Biochemist: The target is a tetracyclin repressor-like C-terminal domain-containing protein from unclassified Candidatus Eisenbacteria.

Target sequence: MDDPEHDFWHAVDAIRERDPRYRREAYAFLMAALGHAVASLPAERRMDPQRRHLSGGELVDGAVALARREFGVMAPTVFREWGVTRAEDLGVMVFQLVEAGQLSARPEDRLEDFAGGPDLLERLGDEARTGPGPARA

Starting nanobody, numbered sequentially: QVQLVQSGGGLVQAGGSLRLSCAASVRLSRFEWTGWYRQAPGKQRELVADILNDGGTLYADSGKGRFTISRDNAKNTVYLQMNRLKPEDTAVYYCHAEGGLSWMPPAWGQGTQVTVSS

Folding the sequences together gives this model.
């Protein structure tokens, strides 16, 4: 039986040969964020098959929470280095991992599930989220 | 195309034990939940047990204390050990594997009959 971690990095390297927008480390982080968000669901949701699945927005929420915990004030800088500056970037990586057989599959028309929320970098703790500007209105 | 192939099951006397197995054609780590549902005649399909990718387990009340779910990632196989079986455990048991996002459809095994005679 092949080593799952070796197969994961092989798949990521193949993705990046075709589309090098995102660093290798960002893909591993995304997998961790998905697991973290699922594990953080309340027990009543996890036991309810109709409510236990994350929306794209909930995955983004989990990624923000995990990034703030792991990187602190450096989280926006790490994400910029990874090329992950919009919530939609997380969606693109999910679809890439699905195409590479690292996540189970549905059609690509789900990108909108990741869009429409506040700026990702702002949520990671840039000035707009941590210190309101002097001008309002 | 995910394939889940079940084995185990059959006829057993009340108080007995069975072990169900479910082997996946892909790595189980691709899924956040792997586990078992069951459906008795005339009833809705119900969750029995799940194991999460991080190893956490969830059990429905119907089998709590009697059933144990486990997972062998090297073999891509999930197991359900069922002890102290009762006639009300009689059902078709389905293994499943599900992603964590709402648009990721579950994969299902073919089903196996468990019959517990009084």
């Amino acid at each position: 039986m092949d080593d799952p971690e070796h197969d994961f990095w092989h798949a990521v390297d193949a993705i990046r040969e075709r589309d090098p927008r995102y660093r290798r480390e960002a893909y591993a982080f995304l997998m961790a964020a998905l697991g973290h968000a699922v594990a953080s669901l309340p027990a009543e949701r996890r036991m309810d098959p109709q409510r236990r699945h994350l929306s794209g927005g909930e995955l983004v929420d989990g990624a923000v929470a995990l990034a703030r915990r792991e990187f602190g004030v450096m989280a926006p800088t790490v994400f910029r280095e990874w090329g992950v500056t919009r919530a939609e970037d997380l969606g693109v990586m999910v679809f890439q991992l699905v195409e590479a057989g690292q996540l189970s599959a549905r059609p690509e028309d789900r990108l909108e599930d990741f869009a429409g929320g506040p700026d990702l970098l702002e949520r990671l703790g840039d000035e707009a989220r941590t210190g309101p500007g002097p001008a309002r209105a | 195309q995910v394939q889940l192939v079940q084995s185990g099951g059959g006829l057993v006397q009340a108080g007995g034990s069975l072990r169900l197995s479910c082997a996946a054609s892909v790595r189980l780590s691709r899924f956040e939940w792997t586990g078992w549902y069951r459906q008795a005649p005339g009833k809705q399909r119900e969750l029995v047990a799940d194991i999460l990718n991080d190893g956490g387990t969830l059990y429905a009340d119907s089998g709590k204390g009697r059933f144990t779910i486990s997972r062998d990632n090297a073999k891509n196989t999930v197991y359900l050990q069922m002890n102290r079986l009762k006639p009300e455990d009689t059902a078709v048991y389905y293994c499943h594997a599900e992603g964590g996002l709402s648009w990721m459809p579950p994969a299902w095994g073919q089903g196996t009959q468990v019959t517990v005679s009084s």

Structural biologist: All structures and outcomes here are computed, not measured, with effects judged by comparing predicted interfaces.

Biochemist: What does Asn53→Arg do in the nanobody's CDR2, where the asparagine has no steady contact?

Structural biologist: It scores above the starting design and is kept. Arginine lies against the target's Met31 and hydrogen-bonds to its backbone, probably because the longer side chain can reach that helix.

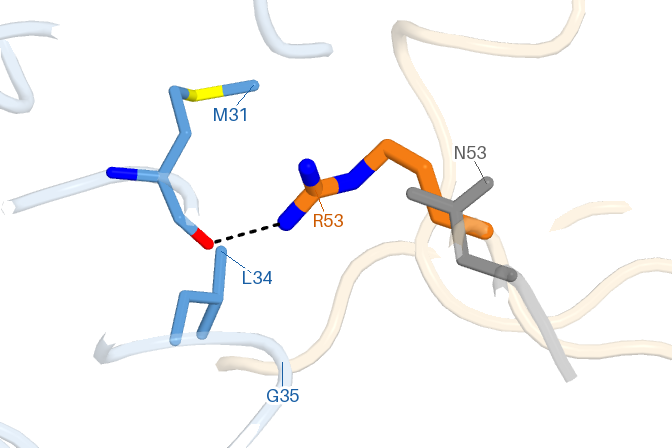
Asn53→Arg near target Met31, Leu34 and Gly35, with the old side chain gray, the new one orange and target residues blue. Throughout, dashed lines are the polar contacts of just the one model drawn; the text counts only contacts that most of the models share.

Biochemist: And Gly99→Asp + Trp103→Tyr in CDR3? The glycine grazes target His53; the tryptophan contacts Val94, Ala105 and Arg110 and hydrogen-bonds to Asp113.

Structural biologist: The pair scores below the best design so far. Both new residues only brush the target, and binder Arg30 and Arg53 each lose a hydrogen bond. Either change could be responsible.

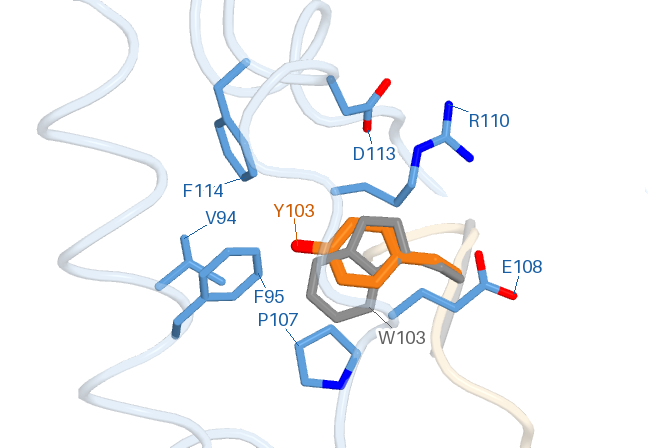
Trp103→Tyr near target Val94, Arg110 and Asp113.

Biochemist: What about Gly100→Leu? This CDR3 glycine makes a backbone-to-backbone hydrogen bond with target Leu54.

Structural biologist: It scores far below, and the model cannot place the nanobody reliably. Such close backbone pairing may leave no room for leucine.

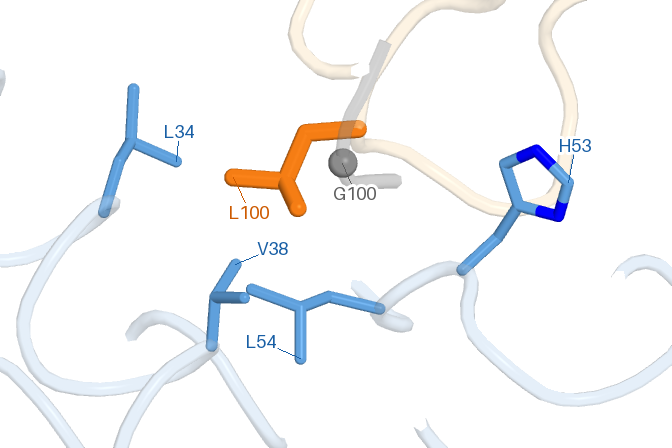
Gly100→Leu near target Val38, His53 and Leu54.

Biochemist: Phe31 in CDR1 rests on target Ser104. How does Phe31→Ser fare?

Structural biologist: Below the best design so far. Serine finds no lasting contact, and neighbouring Arg30 shifts from target Gly101 and Leu103 toward Pro4 and Phe8. The ring may help position this loop.

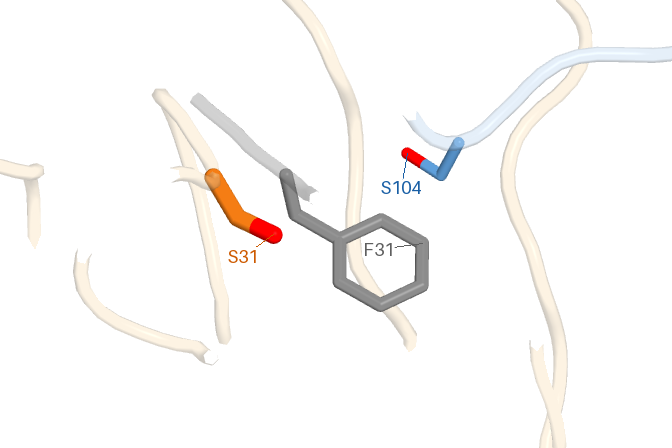
Phe31→Ser beside target Ser104.

Biochemist: Take Arg27→Gln + Tyr59→Trp. In CDR1, Arg27 touches target Asp2 and Pro4 and forms a salt bridge with Asp7; in CDR2, Tyr59 skims Met47.

Structural biologist: Together they score below. Glutamine makes only a hydrogen bond to Asp7, while tryptophan still skims Met47. Losing the charge pair may hurt, but neither change is isolated.

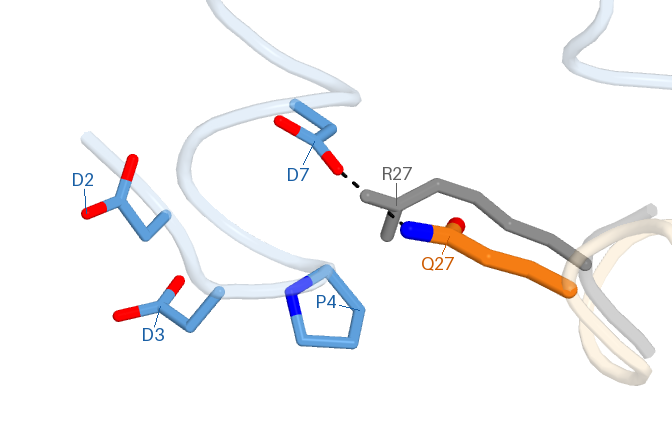
Arg27→Gln near target Asp2, Pro4 and Asp7.

Biochemist: And Trp33→Asp in CDR1, replacing a ring that lies against target Val38, Arg46 and Arg52?

Structural biologist: That variant scores below the best design so far. Aspartate gains a salt bridge with Arg52, which apparently cannot make up for the ring's lost packing.

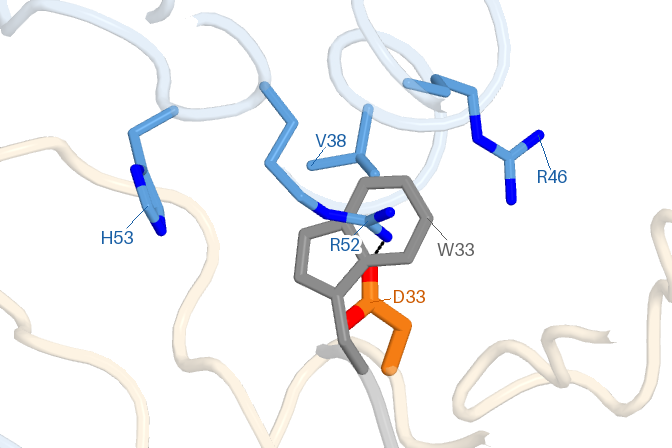
Trp33→Asp near target Val38, Arg46 and Arg52.

Biochemist: What of Leu58→Ile in CDR2, where leucine touches target Arg46 and Met47?

Structural biologist: It scores below. Isoleucine keeps Met47 but loses Arg46, perhaps because it branches nearer the backbone. Binder Arg53 also loses its hydrogen bond to target Met31.

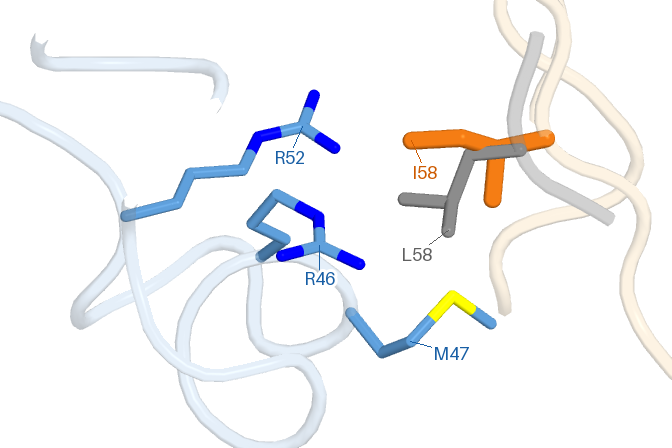
Leu58→Ile near target Arg46 and Met47.

Biochemist: How about Trp33→Tyr, again at the ring against target Val38, Arg46 and Arg52?

Structural biologist: This scores above and becomes the best design so far. Tyrosine gives up Arg46 but still contacts Val38 and Arg52, adding a hydrogen bond to the Arg52 backbone. Aromatic packing combined with a polar tip likely suits this spot.

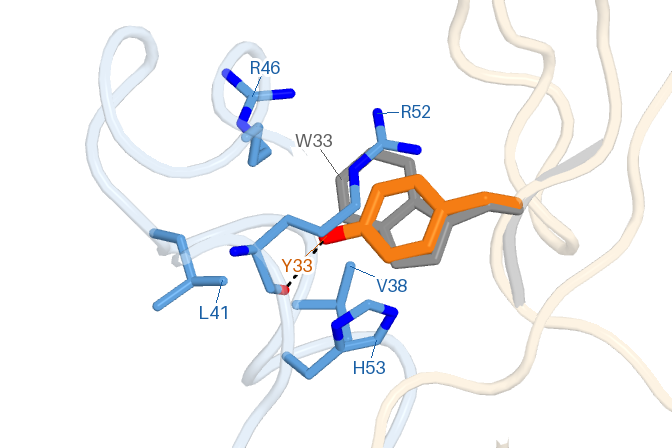
Trp33→Tyr near target Val38, Arg46 and Arg52.

Biochemist: And Arg30→Val in CDR1? The arginine touches target Gly101 and Leu103 and hydrogen-bonds to the backbones of Gly101 and Ser104.

Structural biologist: It scores about level, so arginine stays. Valine sits against Gln102, Leu103 and Ser104 and keeps the backbone-to-backbone bond with Ser104, suggesting that the charge is dispensable.

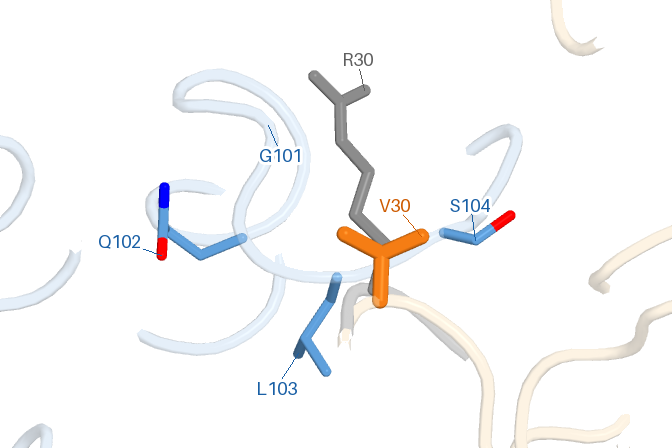
Arg30→Val beside target Gly101 through Ser104.

Biochemist: Consider Leu52→Ile + Arg53→Lys in CDR2. The leucine touches target Ala39, and the arginine rests on Met31, hydrogen-bonding to its backbone.

Structural biologist: The variant scores below the best design so far. Isoleucine retains Ala39, but lysine hardly reaches Met31. Its shorter side chain may be the reason, though isoleucine could contribute.

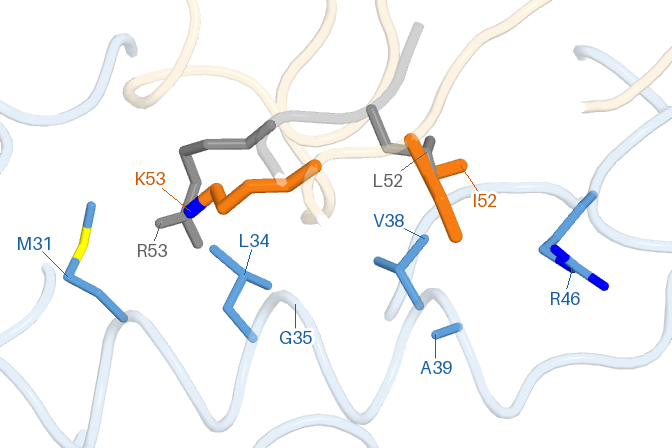
Leu52→Ile + Arg53→Lys near target Met31 and Ala39.

Biochemist: What does Tyr33→Ser do, given tyrosine's contacts with target Val38 and Arg52?

Structural biologist: It scores far below. Serine hydrogen-bonds to Arg52, but the packing is gone, and binder Arg53 leaves target Met31. As with aspartate, a polar contact seems a poor substitute for the ring.

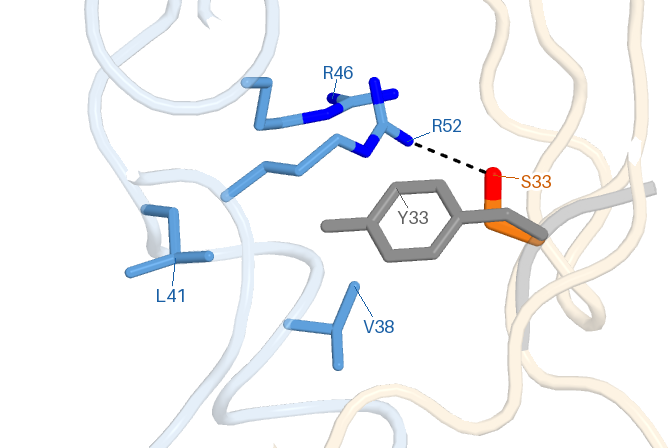
Tyr33→Ser near target Val38 and Arg52.

Biochemist: And Trp103→Gly + Met104→Glu in CDR3? The tryptophan now contacts target Phe95, Ala105, Asp113 and Phe114; the methionine touches Ser104 and Ala105.

Structural biologist: The pair scores above the best design so far and is carried forward. Glycine only grazes target Arg106, while glutamate lies along Ser104, Ala105 and Arg106, hydrogen-bonding to Ser104 and the Ala105 backbone. Binder Leu101 also gains target Val94. A more flexible loop with new polar contacts may outweigh the lost ring, but neither change can be credited alone.

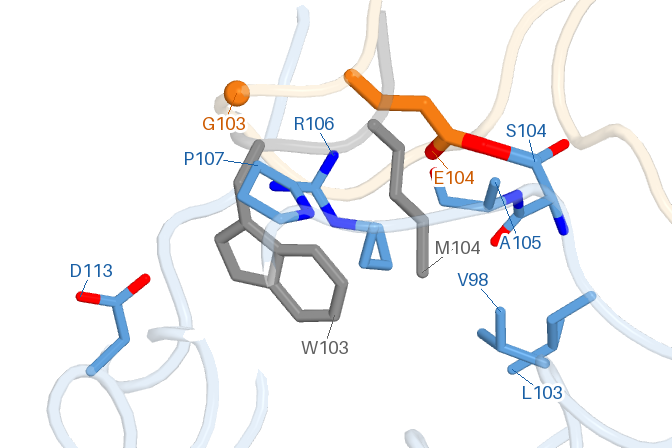
Trp103→Gly + Met104→Glu near target Ser104, Ala105 and Arg106.

Biochemist: What about Tyr33→Leu + Leu101→Gly? The tyrosine contacts target Val38 and Arg52, and the CDR3 leucine nestles among Leu34, Leu54, Leu59 and Val94.

Structural biologist: They score far below, with no dependable binding arrangement predicted. Removing the ring or vacating that hydrophobic patch could each explain it.

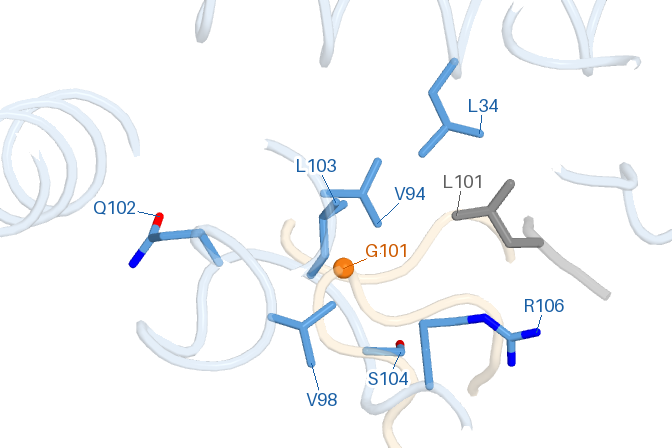
Leu101→Gly near target Leu34 and Val94, overlaid on the earlier design's pose.

Biochemist: And Asp50→Trp + Leu101→Trp? In CDR2, Asp50 forms a salt bridge with target Arg52, while Leu101 occupies that same patch.

Structural biologist: This too scores far below, leaving the nanobody's placement uncertain. The salt bridge is forfeited and the bulky rings may not fit, but their effects cannot be separated.

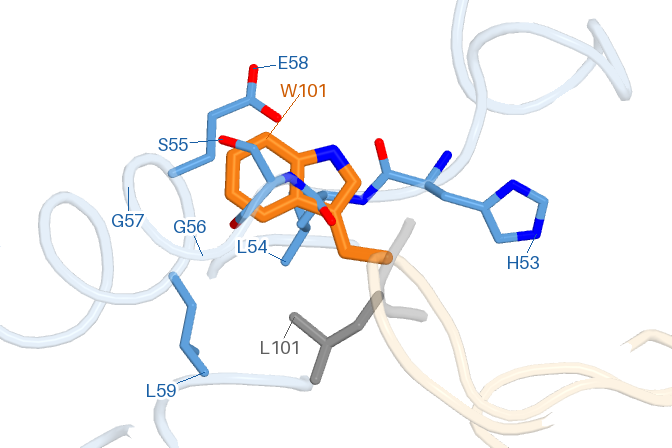
Leu101→Trp near target Leu54 and Leu59, overlaid on the earlier design's pose.

Biochemist: How does Tyr33→Trp fare with the changed CDR3? Tyrosine still touches target Val38 and Arg52 and bonds to the Arg52 backbone.

Structural biologist: It scores below the best design so far. Tryptophan regains Arg46 but lacks that hydrogen bond, which supports the idea that tyrosine's hydroxyl matters.

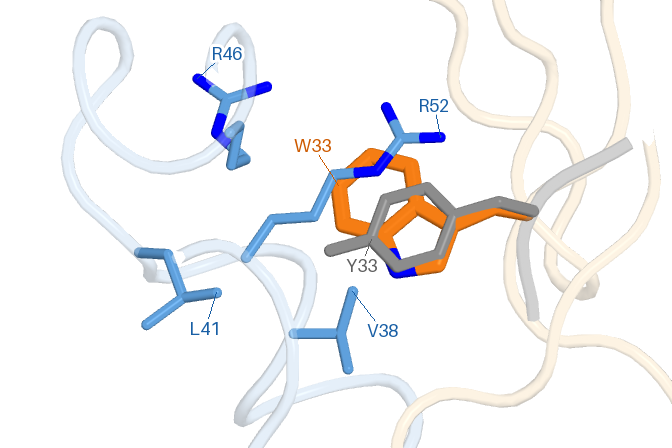
Tyr33→Trp near target Val38, Arg46 and Arg52.

Biochemist: And Arg27→Lys? The arginine now touches target Asp3 and Pro4 alongside its salt bridge with Asp7.

Structural biologist: The two score about the same, and arginine remains. Lysine keeps only the salt bridge, so a positive charge may be enough.

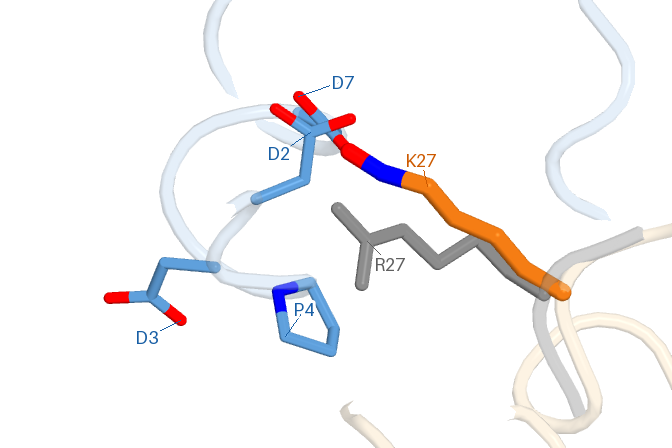
Arg27→Lys near target Asp3, Pro4 and Asp7.

Biochemist: What of Phe31→Tyr, at the ring resting on target Ser104?

Structural biologist: It scores roughly even and is not adopted. Tyrosine makes the same contact, so the ring seems to matter and the hydroxyl to add little.

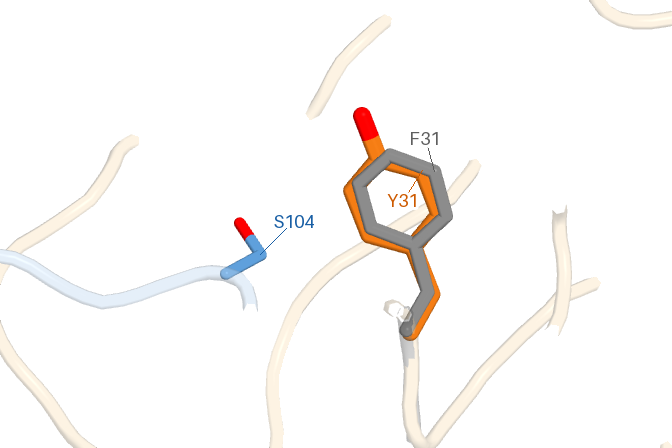
Phe31→Tyr beside target Ser104.

Biochemist: Which design is best overall?

Structural biologist: The one carrying Trp33→Tyr + Asn53→Arg + Trp103→Gly + Met104→Glu. It scores far above the start, and its interface is predicted with confidence.

Final sequence: QVQLVQSGGGLVQAGGSLRLSCAASVRLSRFEYTGWYRQAPGKQRELVADILRDGGTLYADSGKGRFTISRDNAKNTVYLQMNRLKPEDTAVYYCHAEGGLSGEPPAWGQGTQVTVSS

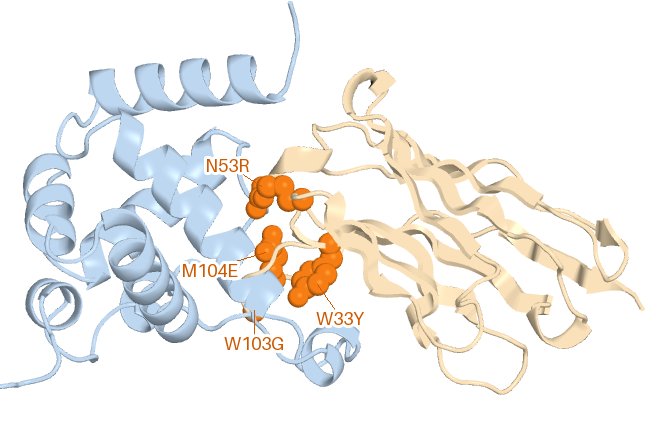
The final complex, with the target pale blue, the binder pale orange and side chains that differ from the start as orange spheres.

Biochemist: What does this target want from a binder?

Structural biologist: The predictions favor surrounding target Arg52 with binder Tyr33 and the acidic Asp50 and Glu98. Binder Gly100 and Ser102 pair with the backbone of target Leu54, while Leu101 supplies a medium-sized hydrophobic side chain to the adjoining patch.

Around the edges, they favor a positive charge at binder position 27 for target Asp7, an aromatic ring at 31, leucine at 58, and Gly103 together with Glu104. Position 30 tolerates valine. Arginine is favored over asparagine at 53, although its contact with target Met31 is not a steady feature of the final model.

They argue against small polar residues at binder positions 31 and 33 and bulk at 100. Replacing Leu101 with glycine or tryptophan also looks risky, though that evidence comes only from paired changes.